The starting design is an 85-residue helical minibinder set against the co-chaperone p23 from flowering plants.

Target: MSRNPEVLWAQRSDKVYLTVALPDAKDISVKCEPQGKFSFSARGVQGESFDLSLELYGAIVPEGCKTKVGLRNILCSIQKKQKGWWKRLLKSEEKPAPYIKVDWNKWCDEDEEESSSDLASENDDAAYVGQDDESSDDEGMLYLPDLEKARGN

Starting design: GDEEIIELARELLEEVAERAREEKLTERELFDLFNEVLHILADIVRRRRGVSGYYYYSEDNRLMRRIRRMIRRFYRRLRREIERQ

Predicted complex (target, then binder):
């Protein structure tokens, strides 16, 4: 009998990140369909079957979906067909299954991406690359962790 | 109002962070804990607004953005503290 793996998600204007928390997975199969269906299957180290089928909020581009297999998880980067922020991960408005969780490491809200995008075109990633480099404050709202107002800029 | 919910969120997160430090939770346990906190707070916001169904992240509004950022900030700070131990 198949099990559902834990899934962490985050998004950007042009993509969705799905991280399947399944260590040492074998026989990994990932399929993305243009209407927004994401299908994952794999086996655990002891041969357990893991399956996941998600109906995503919007249409996607299968050719733009990329998968990176790590030791502890499988990272899927799913390209959205139309740029835009989804109001939820799934097409269904029902409560998502408990194995679907927010990825706090990758999470970004819409206004943060727009700010970063604007700053990246003018300020590049210097403020972000150092992310703990708080001594490089600047005018305006450069980035979340070092809001110039919080530091008295 | 929104500020009352933000204050509740702050108090909850501070208590959760204190317990996480005392119990020396792993990164995975922290991750699960903060996701649970998100569900609790989202449910409170949804009930106050009378939203039908379960719309986790279904409505992108200023209050929920503030809450998510607050949770993310607490999570990242605590994760870094644990990595230093």
């Amino acid at each position: 009998m198949s099990r559902n793996p834990e899934v962490l998600w985050a998004q950007r204007s042009d993509k969705v990140y799905l991280t399947v928390a399944l260590p040492d997975a074998k026989d990994i199969s990932v399929k993305c369909e243009p209407q927004g269906k994401f299908s994952f299957s794999a086996r655990g180290v002891q041969g357990e079957s893991f399956d996941l089928s998600l109906e995503l909020y919007g249409a996607i581009v299968p050719e733009g979906c990329k998968t990176k297999v790590g030791l502890r998880n499988i990272l899927c980067s799913i390209q959205k067909k139309q740029k835009g922020w989804w109001k939820r991960l799934l097409k269904s408005e029902e409560k998502p299954a408990p194995y679907i969780k927010v990825d706090w490491n990758k999470w970004c809200d819409e206004d943060e991406e727009e700010s970063s995008s604007d700053l990246a075109s003018e300020n590049d990633d210097a403020a972000y690359v150092g992310q703990d480099d708080e001594s490089s404050d600047d005018e305006g709202m450069l980035y979340l962790p070092d809001l110039e107002k919080a530091r008295g800029n | 109002g929104d500020e009352e919910i933000i204050e509740l969120a702050r108090e909850l997160l501070e208590e959760v962070a204190e317990r996480a430090r005392e119990e020396k939770l792993t990164e995975r346990e922290l991750f699960d804990l903060f996701n649970e906190v998100l569900h609790i707070l989202a449910d409170i916001v949804r009930r106050r607004r009378g939203v039908s169904g379960y719309y986790y992240y279904s409505e992108d509004n200023r209050l929920m953005r503030r809450i998510r950022r607050m949770i993310r900030r607490f999570y990242r700070r605590l994760r870094r503290e644990i990595e230093r131990q």

Every structure and outcome here is a computer prediction, not a laboratory measurement.

The binder's second and third helices gather around the target's Trp104, while a tyrosine-rich loop between them reaches the target's Trp9, Val102 and Trp107. Arginines on the third helix meet the target's acidic Asp109, Asp111 and Glu112. Each candidate is compared with the parent, the best design so far.

## Candidate 1

Problem: Y54P replaces a loop tyrosine resting on the target's Glu94 and Lys95. R65H and R79N replace third-helix arginines that touch its Asp109 and hydrogen-bond to its Asn105, respectively. Is predicted affinity enhanced over the parent?

Solution: No, diminished. No reliable pose emerges. Proline may constrain the loop, and the shorter side chains may miss their partners, but the effects cannot be separated.

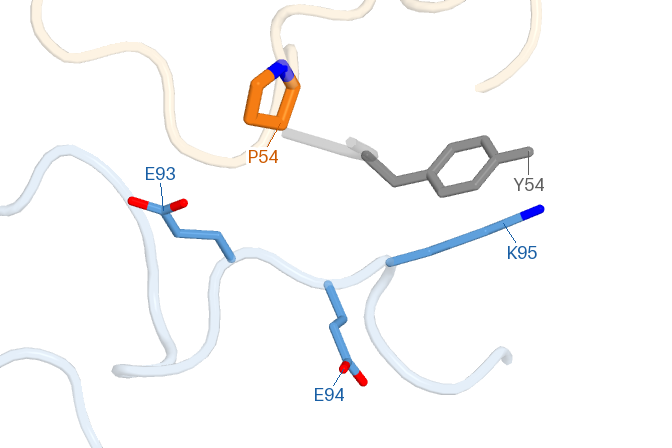
Y54P beside the target's Glu93, Glu94 and Lys95, with the old side chain gray, the new one orange and target residues blue. Throughout, dashed lines are the polar contacts of just the one model drawn; the discussion ignores those that don't recur across predictions.

## Candidate 2

Problem: E59G removes a loop glutamate that only grazes the target's Lys87. How would you characterise its impact on the modelled bound state?

Solution: Stability is essentially unaltered, and the parent stays. The pose shifts, and glycine also grazes Lys87, suggesting that the glutamate contributes little.

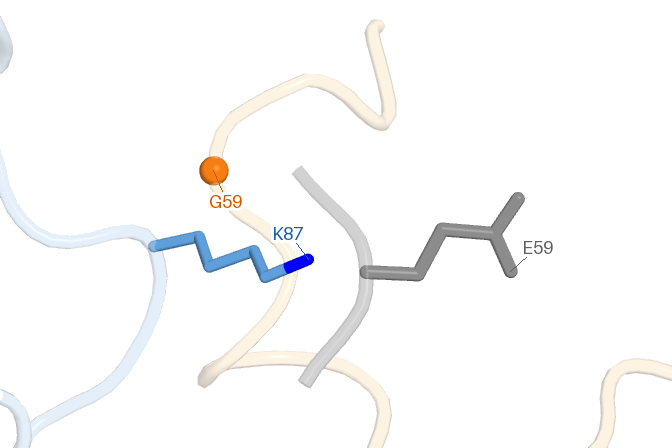
E59G near the target's Lys87.

## Candidate 3

Problem: N35Q lengthens a second-helix residue hydrogen-bonded to the target's Val102 backbone. Y57V shrinks a loop residue lying against its Trp9, Val102 and Trp107. R72N replaces a third-helix arginine engaging its Trp104, Trp107 and Glu112. If built, would this candidate be expected to outbind the parent?

Solution: Probably not; it would fall far short. It finds no dependable pose, perhaps because several well-connected positions change together.

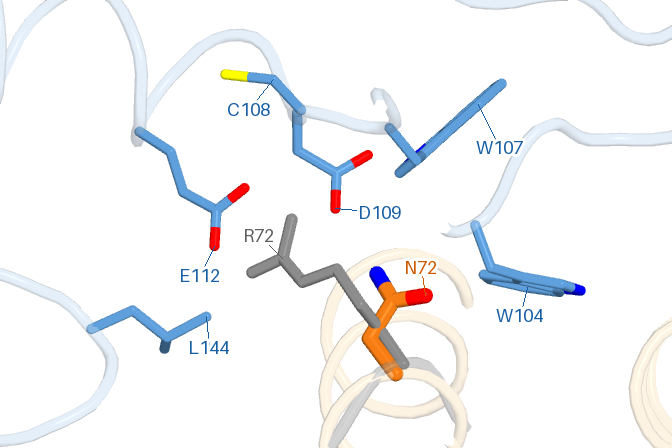
R72N with the target's Trp104, Trp107 and Glu112.

## Candidate 4

Problem: E18R reverses a charge on the first helix, at a position without lasting target contact. Does computed affinity rise?

Solution: No, it is comparable, and the parent stays. The arginine finds no partner either. In the shifted pose, the binder's Tyr54 gains a backbone hydrogen bond to the target's Glu93, without evident benefit.

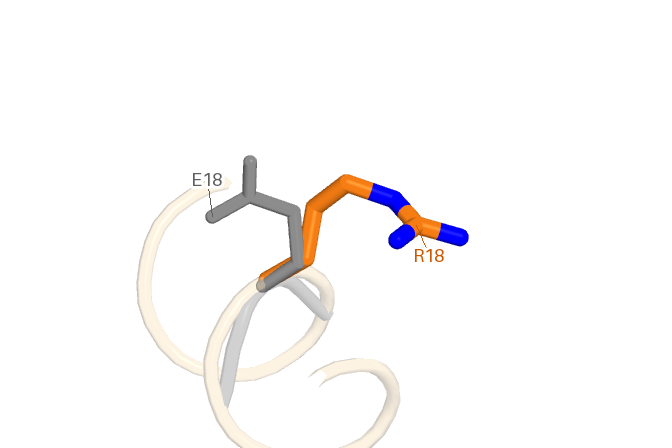
E18R, with no target residue close enough to draw.

## Candidate 5

Problem: F34R replaces a second-helix ring that brushes the target's Trp104. R76E and R79I replace third-helix arginines hydrogen-bonded to its Asn105. What happens to the modelled bound state?

Solution: It is destabilised, with no trustworthy pose. Possible causes include charge in a greasy spot, lost hydrogen-bond donors and a glutamate near an acidic surface.

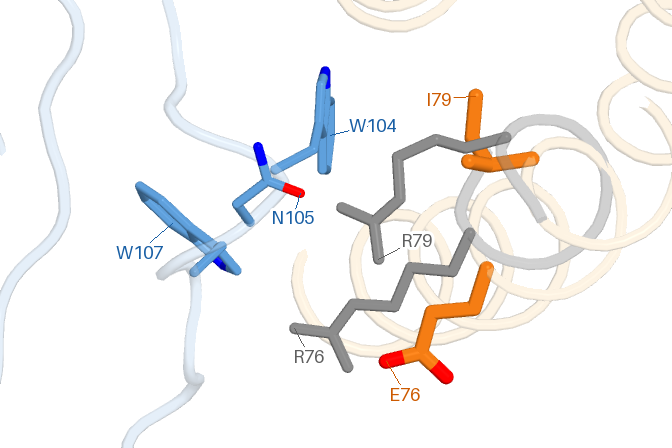
R76E and R79I by the target's Trp104, Asn105 and Trp107.

## Candidate 6

Problem: Y57E and S58D put acids in the loop, where the tyrosine meets the target's Trp9, Val102 and Trp107 and the serine shares a backbone hydrogen bond with its Lys87. R68Y replaces a third-helix arginine touching its Trp107 and pairing with its Asp109. Would you expect tighter binding than the parent's?

Solution: Probably not; it would fall short. Its placement is uncertain. Adding acids while removing a salt bridge plausibly suits this aromatic, acidic region poorly.

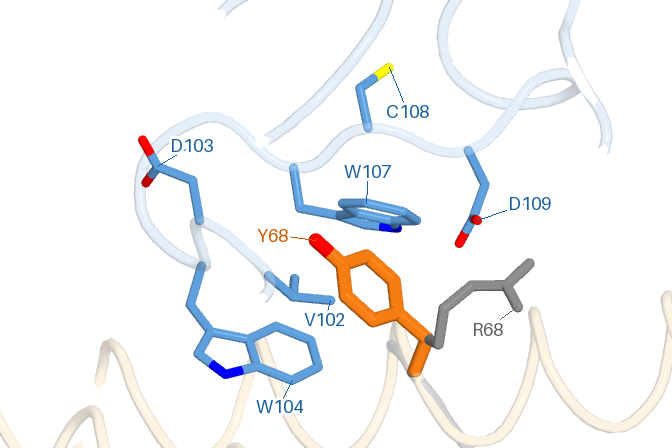
R68Y with the target's Trp104, Trp107 and Asp109.

## Candidate 7

Problem: L38F enlarges a second-helix residue nestled against the target's Val102 and Trp104. R79S shortens the arginine bonded to its Asn105. Is predicted affinity enhanced?

Solution: No, comparable, so neither mutation is kept. The phenylalanine retains both partners, while the serine loses contact. As the pose shifts, the binder's loop gains backbone hydrogen bonds to the target's Lys87 and Glu93 but leaves its Trp9 at position 57. Gains and losses may cancel.

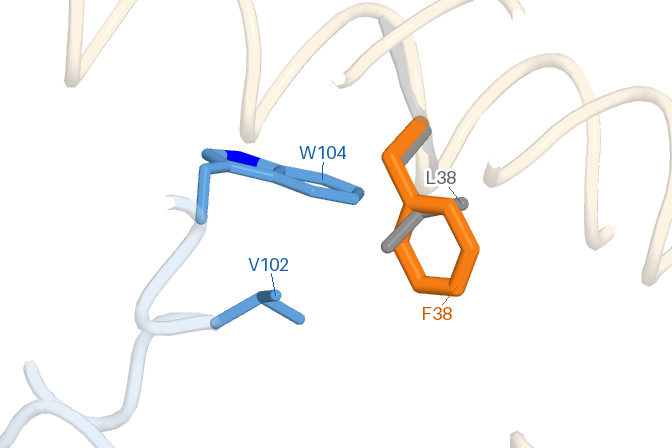
L38F against the target's Val102 and Trp104.

## Candidate 8

Problem: E22R changes a first-helix residue with no steady partner. R72L replaces the arginine that lies on the target's Trp104, hydrogen-bonds to its Trp107 backbone and pairs with its Glu112. How does the modelled bound state respond?

Solution: It is stabilised, and this becomes the parent. The binder's Leu72 rests on Trp107, while its Arg22 remains free. In the shifted pose, its Phe34 settles onto Trp104 and its loop gains backbone bonds to the target's Lys87 and Glu93, although some acidic contacts go. Leucine plausibly suits the tryptophan surface, but neither mutation is tested alone.

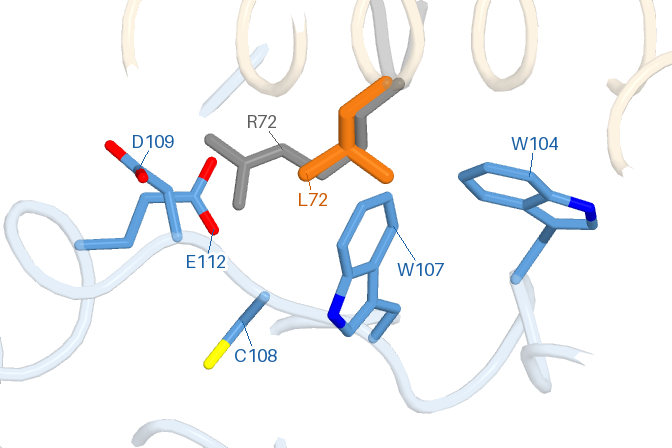
R72L with the target's Trp104, Trp107 and Glu112.

## Candidate 9

Problem: F31L shrinks a second-helix residue touching the target's Leu8, Asp103 and Trp104. On the third helix, R79Q replaces the arginine bonded to its Asn105, and R80K changes a residue without stable contact. Would this candidate be expected to beat the parent at binding?

Solution: Most likely, yes, and all three mutations carry forward. The pose shifts: the binder's Leu31 touches only Leu8, its Gln79 keeps the Asn105 bond, and its Lys80 has no partner. These contacts do not explain the gain.

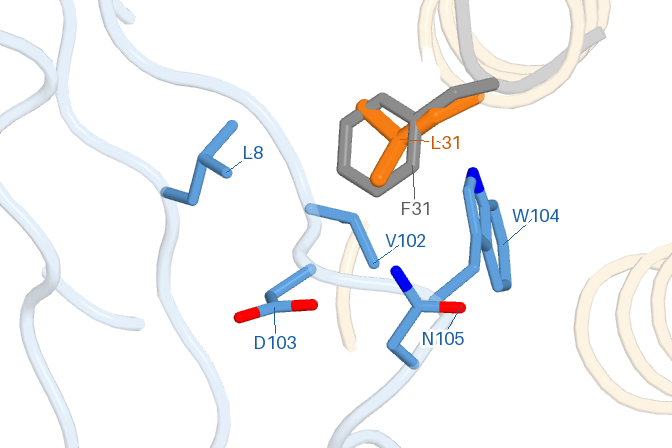
F31L with the target's Leu8, Asp103 and Trp104.

## Candidate 10

Problem: Y57I replaces the loop tyrosine, which now sits against the target's Trp85, Lys87 and Trp107. Does computed affinity improve?

Solution: No, it is comparable, and tyrosine stays. In a shifted pose, isoleucine only skims the target's Lys87, Val102 and Trp107. Its hydrophobic bulk may be enough to stand in for the ring.

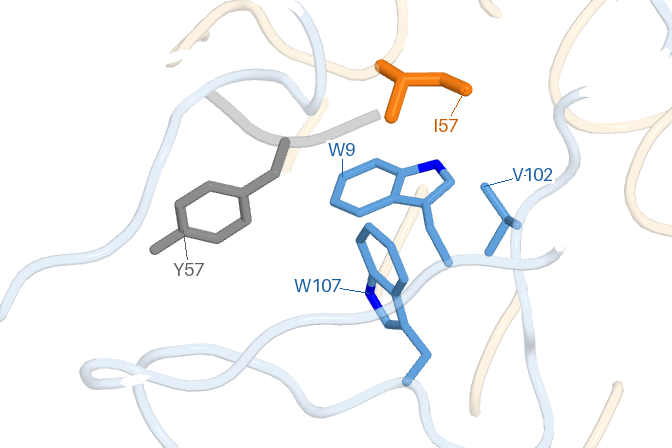
Y57I near the target's Trp9, Val102 and Trp107.

## Candidate 11

Problem: Y56F removes the hydroxyl from a loop residue touching the target's Trp9, Pro96 and Val102. Y75R replaces a third-helix ring that lies on its Trp104 and hydrogen-bonds to its Asn105. What is the impact on the modelled bound state?

Solution: It is greatly destabilised, with no credible pose. Y75R is the more drastic chemical change, but the missing hydroxyl could also matter.

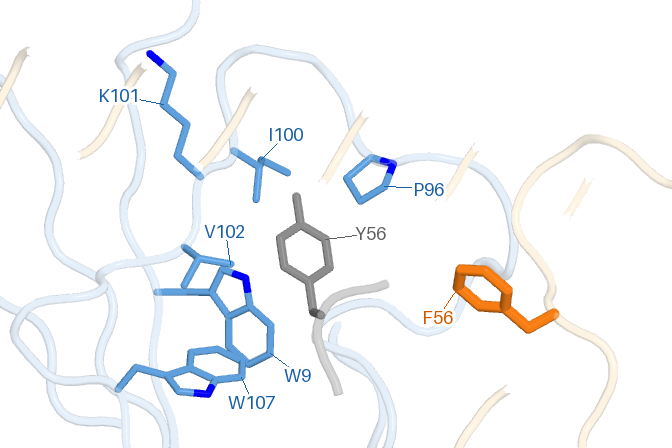
Y56F among the target's Trp9, Pro96 and Val102.

## Candidate 12

Problem: N35W replaces the asparagine bonded to the target's Val102 backbone. G53E changes a loop glycine just brushing its Glu93, and R69N removes a third-helix salt bridge to its Asp109. Would this candidate be expected to outbind the parent?

Solution: Probably not; it would fall far short. No convincing pose appears. Crowding by tryptophan, repulsion between glutamates and the lost charge pair could each contribute.

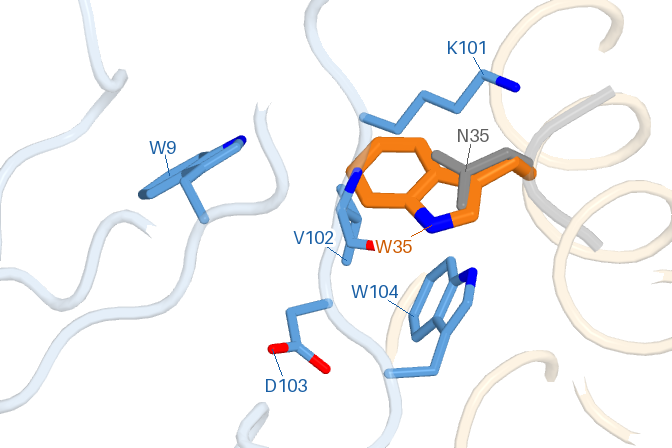
N35W beside the target's Lys101, Val102 and Trp104.

## Candidate 13

Problem: L31Q puts an amide where the binder's leucine touches only the target's Leu8. Is predicted affinity enhanced?

Solution: Yes, enhanced, making this the parent. With the pose shifted, glutamine contacts the target's Leu8, Asp103 and Trp104, hydrogen-bonding to Asp103 and the Trp104 backbone. It seems to satisfy polar groups that a hydrocarbon side chain cannot.

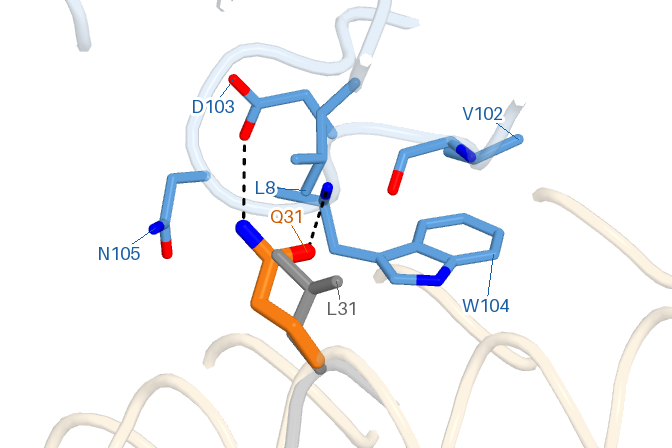
L31Q with the target's Leu8, Asp103 and Trp104.

## Candidate 14

Problem: R68M replaces a third-helix arginine that now makes only glancing contact with the target's Trp104 and Trp107. How would you characterise the effect on the modelled bound state?

Solution: It is stabilised, and the mutation carries forward. Methionine lies against both tryptophans, probably because a flexible, uncharged chain fits their rings well. As the pose shifts, the binder's Tyr56 gains the target's Trp9 and Trp107, and its Tyr57 trades Trp9 for Trp85.

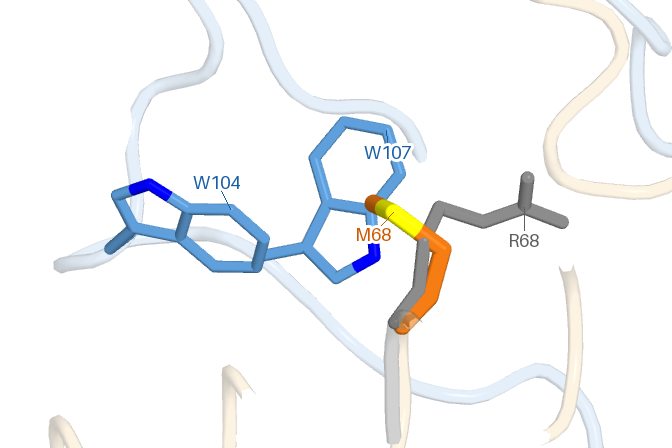
R68M beside the target's Trp104 and Trp107.

## Candidate 15

Problem: Y57S shrinks the loop tyrosine, now touching the target's Gln11, Trp85, Trp107 and Glu110 and hydrogen-bonding to its Trp107 and Cys108 backbone. Would you expect it to beat the parent at binding?

Solution: Probably not; it would fall short. Serine holds no contact, the pose shifts, and the binder's Tyr56 loses both tryptophans. Since isoleucine was tolerated in an earlier parent, bulk may matter more here than a hydroxyl.

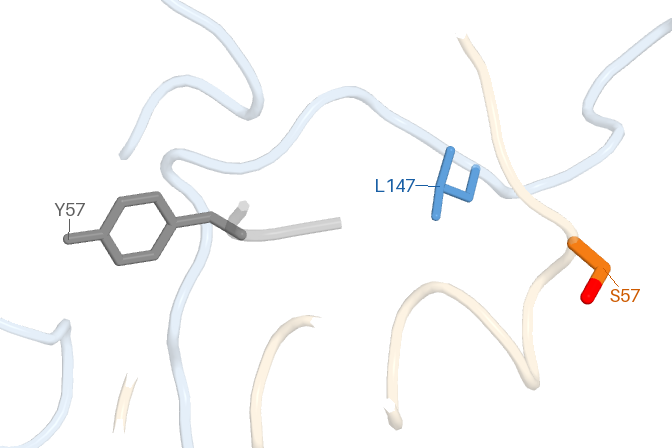
Y57S with the target's Leu147.

## Candidate 16

Problem: E11R and E15R reverse two first-helix charges, neither in sustained contact with the target. Does predicted affinity rise?

Solution: No, it is comparable, and the parent stays. Neither arginine engages the target, and new loop contacts with its Lys87 and Glu93 in the shifted pose bring no clear advantage.

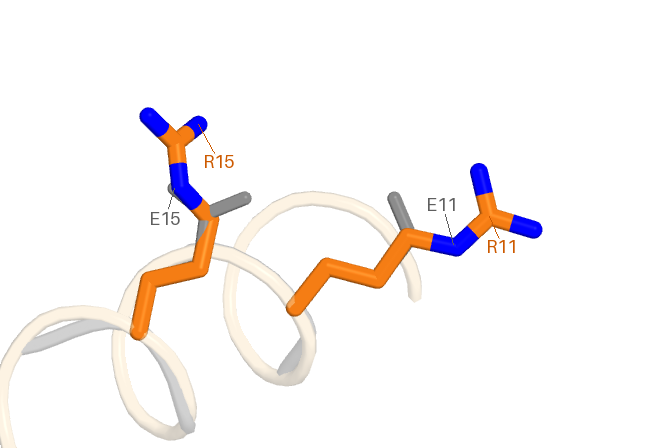
E11R and E15R, with no target residue within drawing range.

## Candidate 17

Problem: E15R alone changes one of those unengaged glutamates. What happens to the modelled bound state?

Solution: Its stability is about the same, so the parent stays. The pose shifts and the binder's Gln31 leaves the target's Leu8, but the arginine remains unpaired, probably too distant to matter.

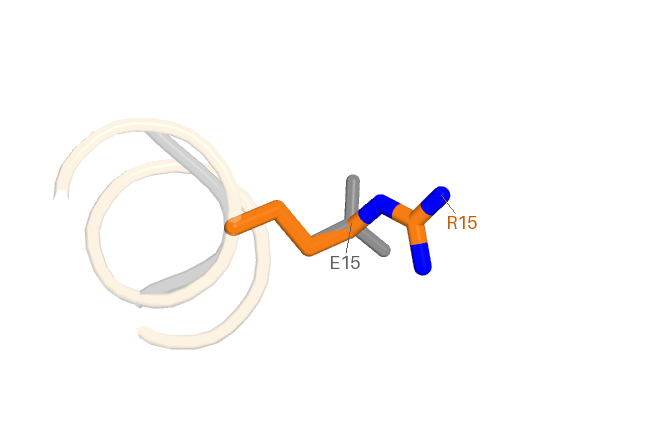
E15R, with no target residue near enough to show.

## What the target wants

The best design is candidate 14, carrying E22R, F31Q, R68M, R72L, R79Q and R80K. It is predicted to bind far better than the start, with a confidently modelled interface.

Final design: GDEEIIELARELLEEVAERARREKLTERELQDLFNEVLHILADIVRRRRGVSGYYYYSEDNRLMRRIMRMILRFYRRLQKEIERQ

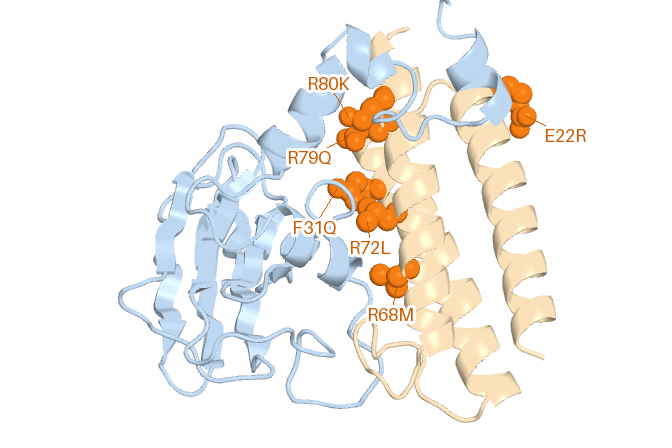
The final complex, with the target pale blue, the binder pale orange and side chains that differ from the start as orange spheres.

The predictions favor a hydrophobic cover over the target's Trp104 and Trp107, supplied by the binder's Phe34, Leu38, Met68, Ile71, Leu72 and Tyr75. Around it, they favor hydrogen-bonding side chains: the binder's Gln31 for the target's Asp103 and Trp104 backbone, Asn35 for its Val102 backbone, and Tyr75 and Gln79 for its Asn105. The binder's loop carries bulky rings at 56 and 57, while its Arg65, Arg69 and Arg76 pair with the target's acidic stretch from Asp109 to Glu112.

Single mutations support Gln31, Met68 and a large residue at 57 most directly. The predictions discourage serine at 57 and, less certainly because those mutations came in groups, acids in the loop alongside other losses, larger residues at 35 and arginine at 34 or 75. Reversing first-helix charges, with no other change, offers no predicted gain.